Nanobody edits against a ribonuclease P protein

The binder covers a surface made of helices and strands, where exposed hydrophobic side chains lie among lysines and arginine. The target is the ribonuclease P protein component from Candidatus Woesebacteria, possibly a single domain of it, and the binder is a 125-residue nanobody. Everything said here about binding comes from computed structures and outcomes, with nothing measured.

Target: MTLGRQFTLKKTTEFKEVIKNGKKLNSDSFIFYYLKSADQSNSRFGFIISKKVSNKASLRNRSKRAMSEAVRRIAFTIENPVDCVFVAKSDIIKKYTSDLIHETESIFEKAKLVSK

Starting nanobody: QVQLVESGGGVVQPGRSLRLSCAASGSISDLFSMGWYRQAPGKQRELVASINTFNDDTNYADSVKGRFTISRDNSKNTMYLQMNSLKPEDTAVYYCYAELLLIGGGGRDGDTDYWGQGTQVTVSS

Backbone model:
């Protein structure tokens, strides 16, 4: 269960734009970057899970899928399209999807991406 | 492939300074972070400092905060480590390190890490 391709960031230049020019918020499992783009047809999401988080690709892929599912479940609450990047912290390996849903809900509220 | 070339190591007295350089070349368009690790004899390799190449955010080991500064020259793809107030405990081989951003990695382990050959730093009276 993952985001459709139209909702994903695909190129390094897209990730760089969000990280360089976007706003930054911290959470327990990730750093959250977000940026309104000139191209606002829909929100797009990217996930960075480096080898520093885990050397095992299976664990990195599991965490990426869990984050993607968490975002998929709550992305409809975003009022205006934004580009977002999640940079994983080491704690993400131990998290369940339900934990990540809660963290993502909280971070969307802190970023004022959702209505009250 | 990414190639990393370190320079600037040497022998210095305690309290003095050195500046390390690391030039990156090759397939570097996806470069996400660079940094320095060090390894003293009989010890494990440890992170010293890192810099995010997208936004220049830095991170330092507690043992070097306030004494070491990492920086980057984007036009030359070169990273620097300014090491001030050197102590004998800083004696180690210093390795340049780089990490590429792996997007859509196909389900296999990405080979995202690259290492330099190392440069010796010796701090002794």

Numbering runs sequentially along each chain and follows no antibody scheme. Initially, the binder's CDR1 rests D30 on target T12 and F32 on target I48. In CDR2, F54 covers target T12, F15, K16 and I19, N55 meets I19, and D57 pairs with K24. CDR3 reaches target K10 to F15, I48, K52 and R60. Every edit is to the binder, and each variant is compared with the working design, the best so far.

1. The edits are G to N at position 107 and R to Q at position 108, in CDR3. G107 grazes target N61, and R108 has no stable partner. The prediction is essentially unchanged. N107 packs against target K64, Q108 brushes it, and binder D111 gains a salt bridge to target K51, all without evident benefit.

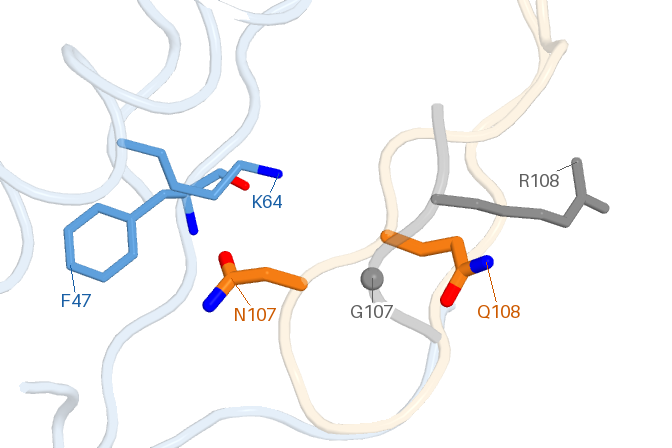
G to N at position 107 and R to Q at position 108 near target F47 and K64, with old side chains gray, new ones orange and target residues blue. Only one of the repeated predictions is pictured each time, with dashes for its possible hydrogen bonds; the discussion ignores those that don't recur across predictions.

2. D to E at position 30 accompanies I to E at position 103. D30 rests on target T12, and I103 on K10, K11, T12 and F15. The variant draws level in silico. E30 keeps its contact, while E103 loses its packing. A new backbone hydrogen bond from binder G104 to target K10 may compensate.

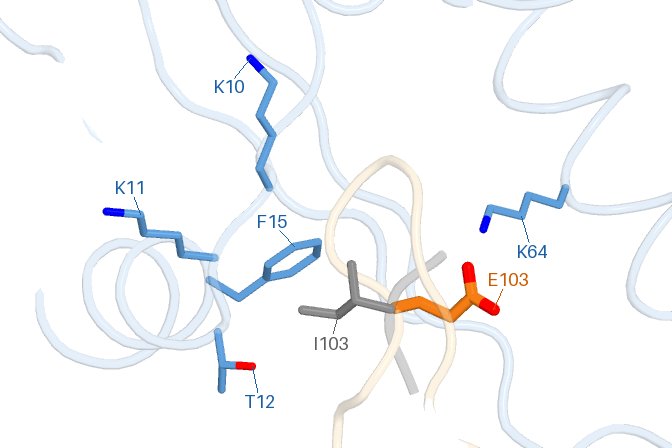
I to E at position 103, with target K10, K11, T12 and F15.

3. CDR3 takes L to F at position 101 and D to N at position 109. L101 lies against target F15 and I48, and D109 forms a salt bridge with R60. This variant underperforms in silico. F101 adds contact with target T12, but neutral N109 only skims R60. Either the larger ring or the lost charge pair could be responsible.

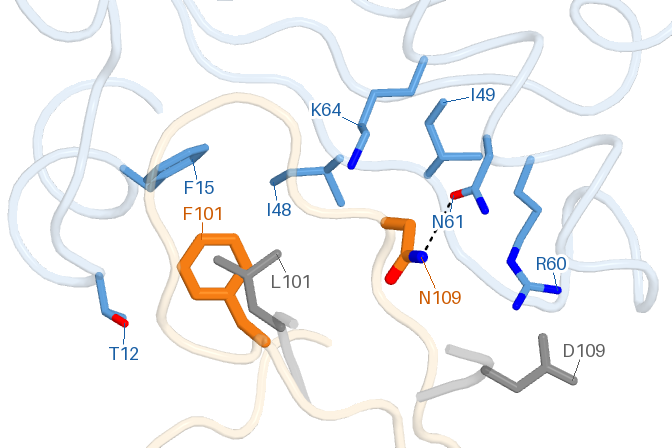
L to F at position 101 and D to N at position 109, with target F15, I48 and R60.

4. Y to L at position 97 comes with R to A at position 108. Y97, at the base of CDR3, packs against target K52, while R108 lacks a lasting contact. The variant comes out ahead in the prediction, and both edits enter the working design. L97 leaves the interface, A108 grazes target I49, and binder E99 now forms a salt bridge with K52. Removing the tyrosine may admit that glutamate, and removing the arginine may ease repulsion from a basic surface.

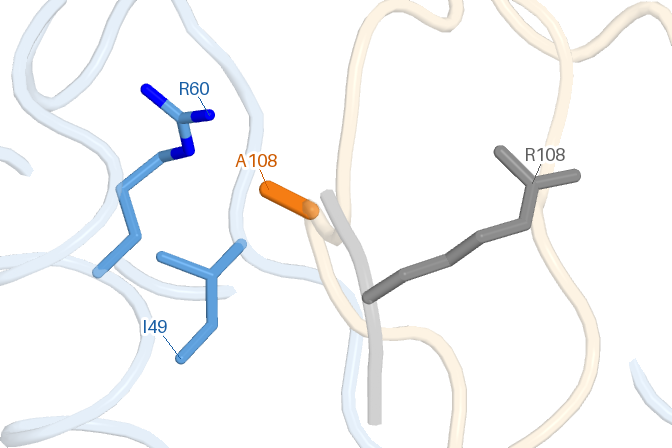
R to A at position 108, with target I49 and R60.

5. The edits are S to D at position 29, in CDR1, and D to S at position 109. S29 lightly touches target T12, and D109 now only brushes N61. The computed outcome holds steady. D29 remains peripheral, while S109 packs on target F15 and I48 and makes backbone hydrogen bonds with F47 and I49. Binder E99 loses its hydrogen bond to the target K51 backbone, perhaps offsetting this.

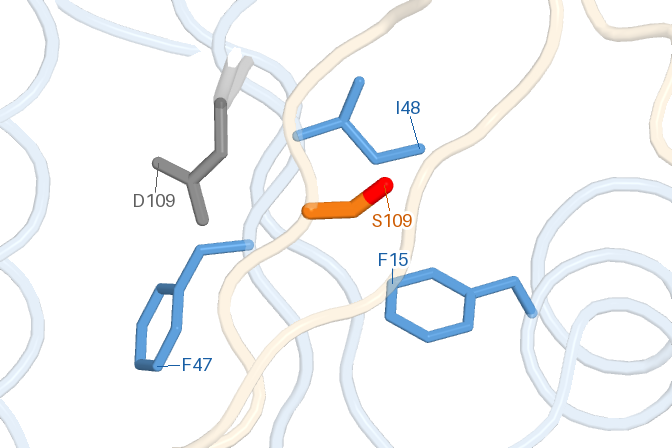
D to S at position 109, with target F15, F47 and I48.

6. S to L at position 29 joins D to W at position 111, in CDR3. The old residues just reach target T12 and K51, respectively. The variant falls far behind in the prediction. L29 still only grazes T12, whereas W111 lies across target I48 to K51 and hydrogen-bonds to the I49 backbone. These added contacts do not explain the loss, though giving up an acid near lysines may contribute.

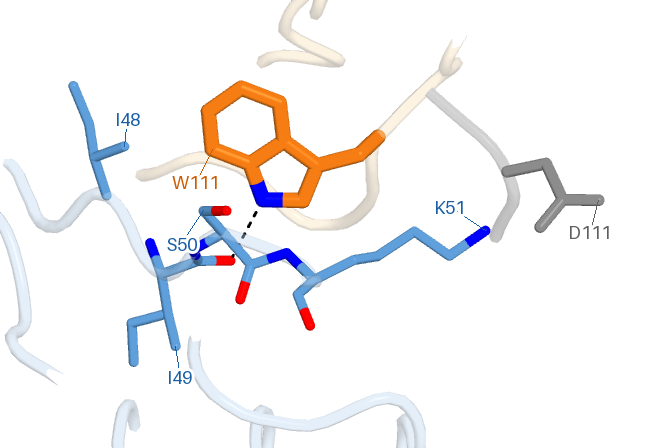
D to W at position 111, with target I48, I49, S50 and K51.

7. I to V at position 103 is paired with G to L at position 107. I103 covers target K10, K11, T12 and F15, and G107 skims F47 and K64. Neither design leads in silico. V103 retains the same partners, and L107 packs on F47 and K64, suggesting that there is room for a side chain here but little reward.

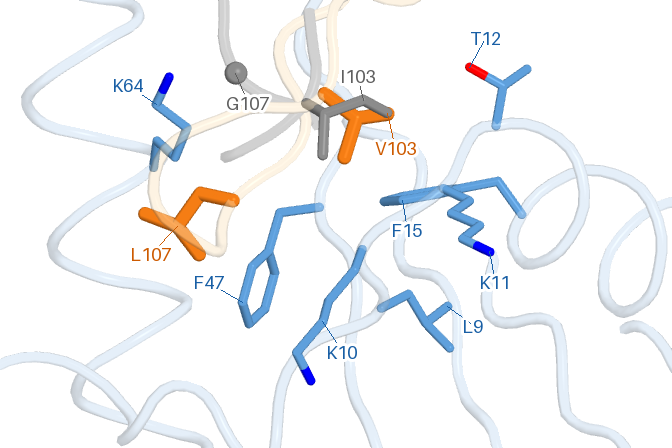
I to V at position 103 and G to L at position 107, with target F15, F47 and K64.

8. This variant makes F to N at position 32 and D to R at position 109. F32 sits on target I48 and S50, and D109 grazes N61. It underperforms badly in silico. N32 hardly reaches I48, and R109 brings its positive charge against target K64. Binder E99 also loses its bond to target K51, and L101 its contact with T12. Lost aromatic packing and charge repulsion are both plausible causes.

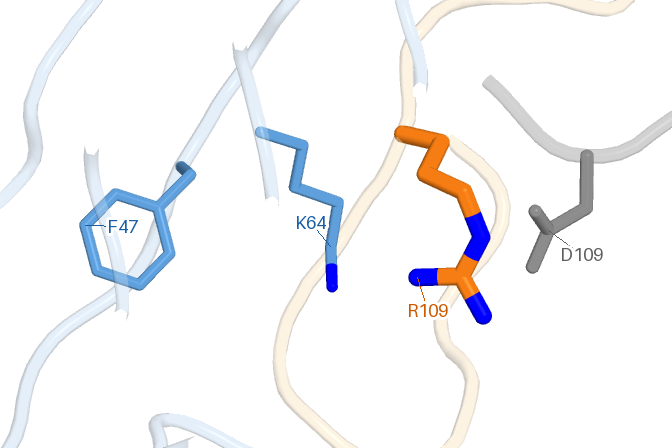
D to R at position 109, with target F47 and K64.

9. D to R at position 109 now accompanies T to L at position 112. D109 brushes target N61, and T112, also in CDR3, has no regular partner. The prediction hardly moves. R109 hydrogen-bonds to N61, L112 stays unengaged, and binder N55 and E99 lose hydrogen bonds. Arginine can thus be tolerated here, which casts suspicion on the edit at position 32 in variant 8, although the arginine sits differently in the two models.

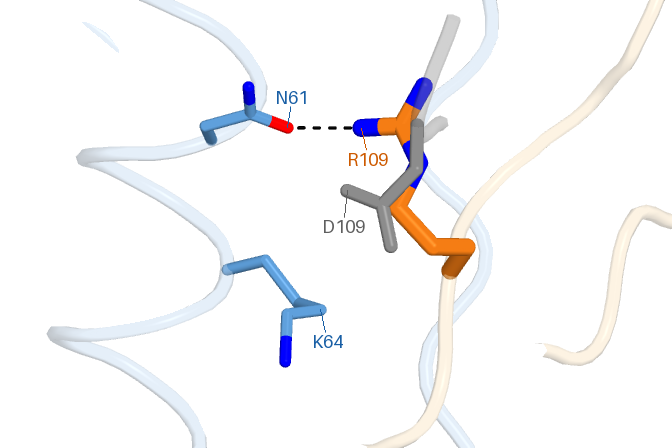
D to R at position 109, with target N61 and K64.

10. S to T at position 29 comes with N to S at position 52, in CDR2. The old residues lightly touch target T12 and I19, respectively. The pair comes out behind in the prediction. T29 grazes target K16, binder S52 loses contact, and binder S50 gains a hydrogen bond to target K52. Such marginal changes leave the decline unexplained.

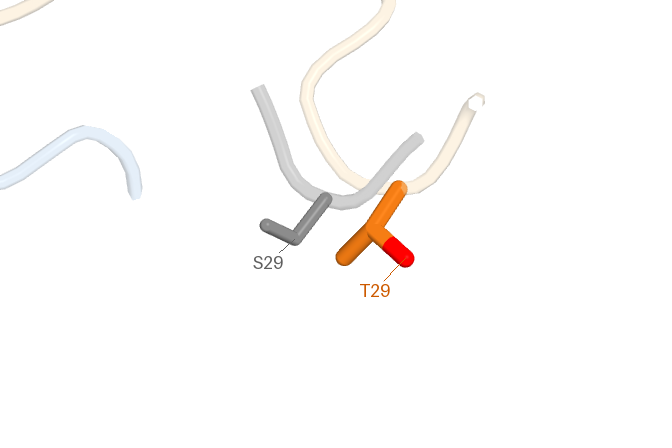
S to T at position 29, with no target residue near enough to draw.

11. The edits are N to D at position 55, in CDR2, and G to S at position 106, in CDR3. N55 packs on target I19 and hydrogen-bonds to Y33, while G106 bonds backbone to backbone with F47. In silico, the variant underperforms by a wide margin. D55 keeps the Y33 bond and pairs with target K24, but S106 detaches and the pose shifts. Binder F54 leaves target T12 and F15, and E99 loses its salt bridge to K52. One new charge pair apparently cannot replace these anchors.

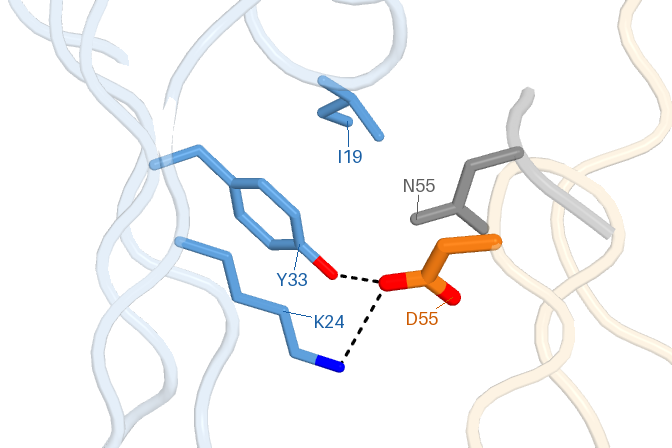
N to D at position 55, with target I19, K24 and Y33.

12. D to E at position 109 is combined with G to I at position 110. The old residues make only glancing contact, with target N61 and K51 respectively. The variant outperforms the working design in silico and replaces it. E109 forms salt bridges with target R60 and K64, plausibly through its longer reach. I110 packs on target I48 and S50 and makes backbone hydrogen bonds with I49 and K51, as a neighbouring strand would. Binder A108 and T112 settle onto target I48 and K52, respectively, although F32 loosens from I48. The two edits' contributions cannot be separated.

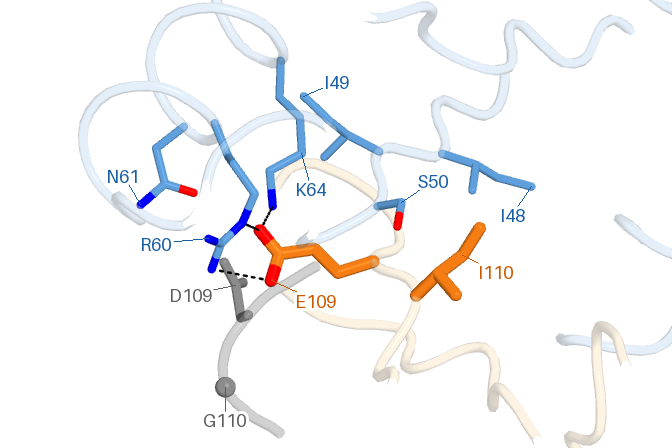
D to E at position 109 and G to I at position 110, with target I48, S50, R60 and K64.

13. F to Y at position 32 joins L to R at position 102, in CDR3. F32 now skims target I19 and I48, and L102 has no stable contact. The variant comes out ahead in the prediction, so both edits are kept. Y32 additionally grazes target V87, R102 remains free, and a few contacts lapse, including the salt bridge from binder D111 to target K51. The contacts do not account for the gain.

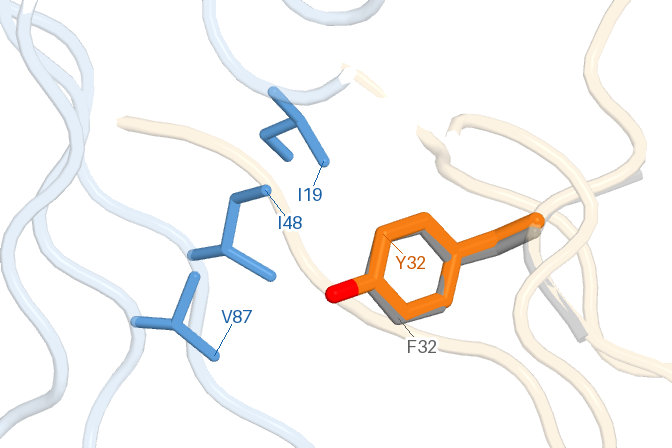
F to Y at position 32, with target I19, I48 and V87.

14. I to V at position 103 comes with D to E at position 113. I103 rests on target K10, K11 and F15, while D113, late in CDR3, is unengaged. The computed result is a tie. V103 keeps K10 and F15, and E113 just reaches target K52. Both edits preserve side-chain character, which probably explains their tolerance.

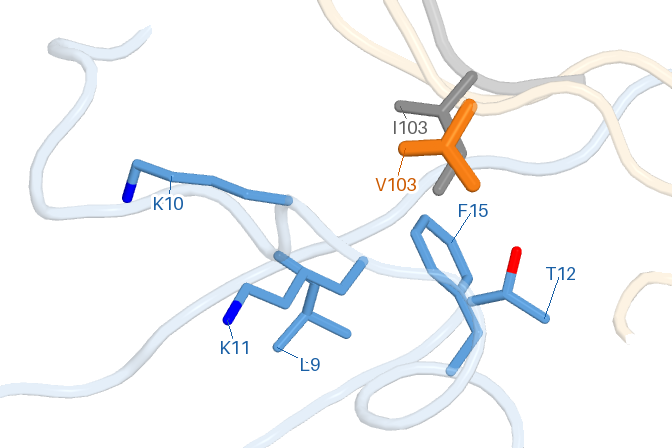
I to V at position 103, with target K10, K11 and F15.

15. The edits are L to I at position 101 and G to M at position 107. L101 contacts target T12, F15 and I48, and G107 brushes F47 and K64. No clear difference emerges in silico. I101 retains only I48, while M107 packs on target F47, K64 and S68. As with asparagine and leucine, more contact at position 107 brings no net gain.

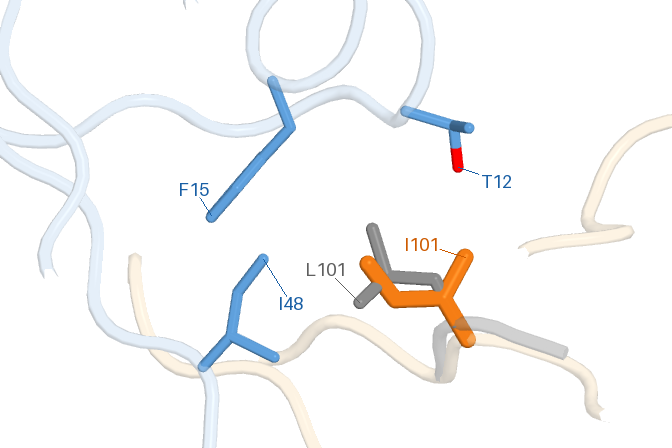
L to I at position 101, with target T12, F15 and I48.

16. I to R at position 103 accompanies A to R at position 108. I103 lies on target K10, K11 and F15, while A108 packs on F15 and I48 and shares backbone hydrogen bonds with F47 and I49. This variant underperforms in silico. R103 disengages. R108 keeps the backbone bonds and F15, but trades I48 for hydrogen bonds to target K10 and T12. Added positive charge near lysines is a likely cost, since glutamate at position 103 also disengages without a net penalty.

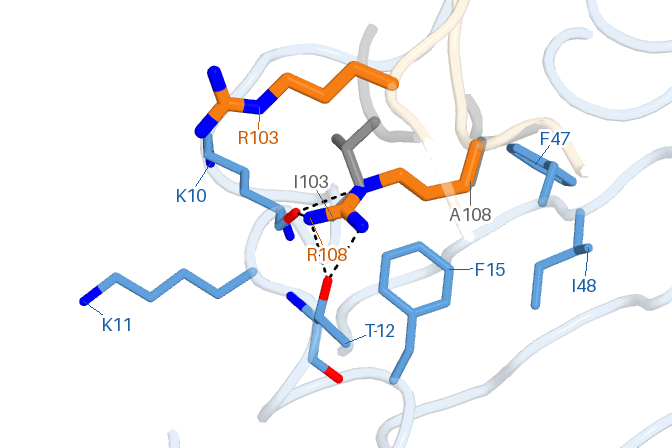
I to R at position 103 and A to R at position 108, with target K10, K11, F15 and I48.

17. L to I at position 101 is paired with I to V at position 103. L101 touches target T12, F15 and I48, and I103 touches K10, K11 and F15. The prediction stays level. I101 gives up F15, which V103 still covers while adding T12. This patch seems to accept similar aliphatic side chains interchangeably.

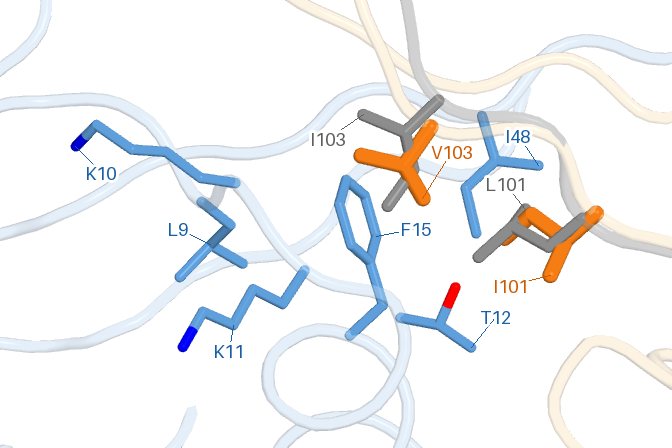
L to I at position 101 and I to V at position 103, with target T12, F15 and I48.

18. N to Y at position 55 comes with G to W at position 106. N55 packs on target I19, and G106 grazes K64. The variant comes out far behind in the prediction. Y55 covers target I19, Y33 and V87, and W106 lodges among L3, F45, F47, K64, M67 and their neighbours. However, binder Y37 loses its hydrogen bond to target K52, D57 its salt bridge to K24, and A108 its packing on I48. Accommodating the rings may disturb these contacts. Variant 11 alters the same two positions, so neither can be blamed alone.

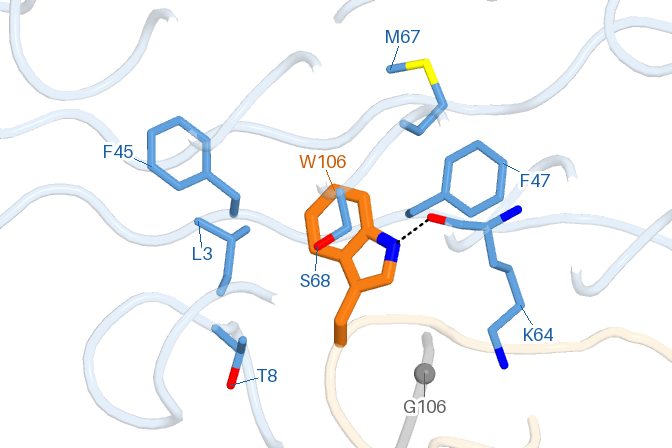
G to W at position 106, with target L3, F45, F47, K64 and M67.

The best design overall is variant 13, which carries Y32, L97, R102, A108, E109 and I110. It far outperforms the starting nanobody in silico, and its interface is predicted with confidence.

Final nanobody: QVQLVESGGGVVQPGRSLRLSCAASGSISDLYSMGWYRQAPGKQRELVASINTFNDDTNYADSVKGRFTISRDNSKNTMYLQMNSLKPEDTAVYYCLAELLRIGGGGAEIDTDYWGQGTQVTVSS

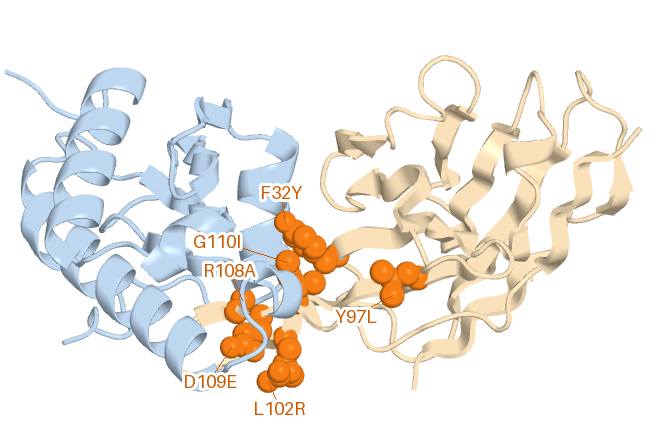
The final complex, with the target pale blue, the binder pale orange and side chains that differ from the start as orange spheres.

The predictions favor a hydrophobic centre over target F15, I19 and I48, supplied by an aromatic at binder position 54 and aliphatic side chains at 101 and 103. They also favor CDR3 lying along the target's F47 to I49 strand, held by backbone hydrogen bonds from a small A108 and a hydrophobic I110. Around this centre, binder acids meet target bases: D57 with K24, E99 with K52, and E109 with R60 and K64. Binder D30 adds a hydrogen bond to target T12, and framework Y37 adds one to K52.

On the evidence of paired edits, the predictions favor keeping an aromatic at binder position 32, asparagine at 55 and glycine at 106. They argue against arginines at 103 and 108 together and against tryptophan at 111, though arginine at 102, clear of the target, is accommodated. Extra bulk at 107 earns nothing, and new contacts that displace the existing anchors are best avoided.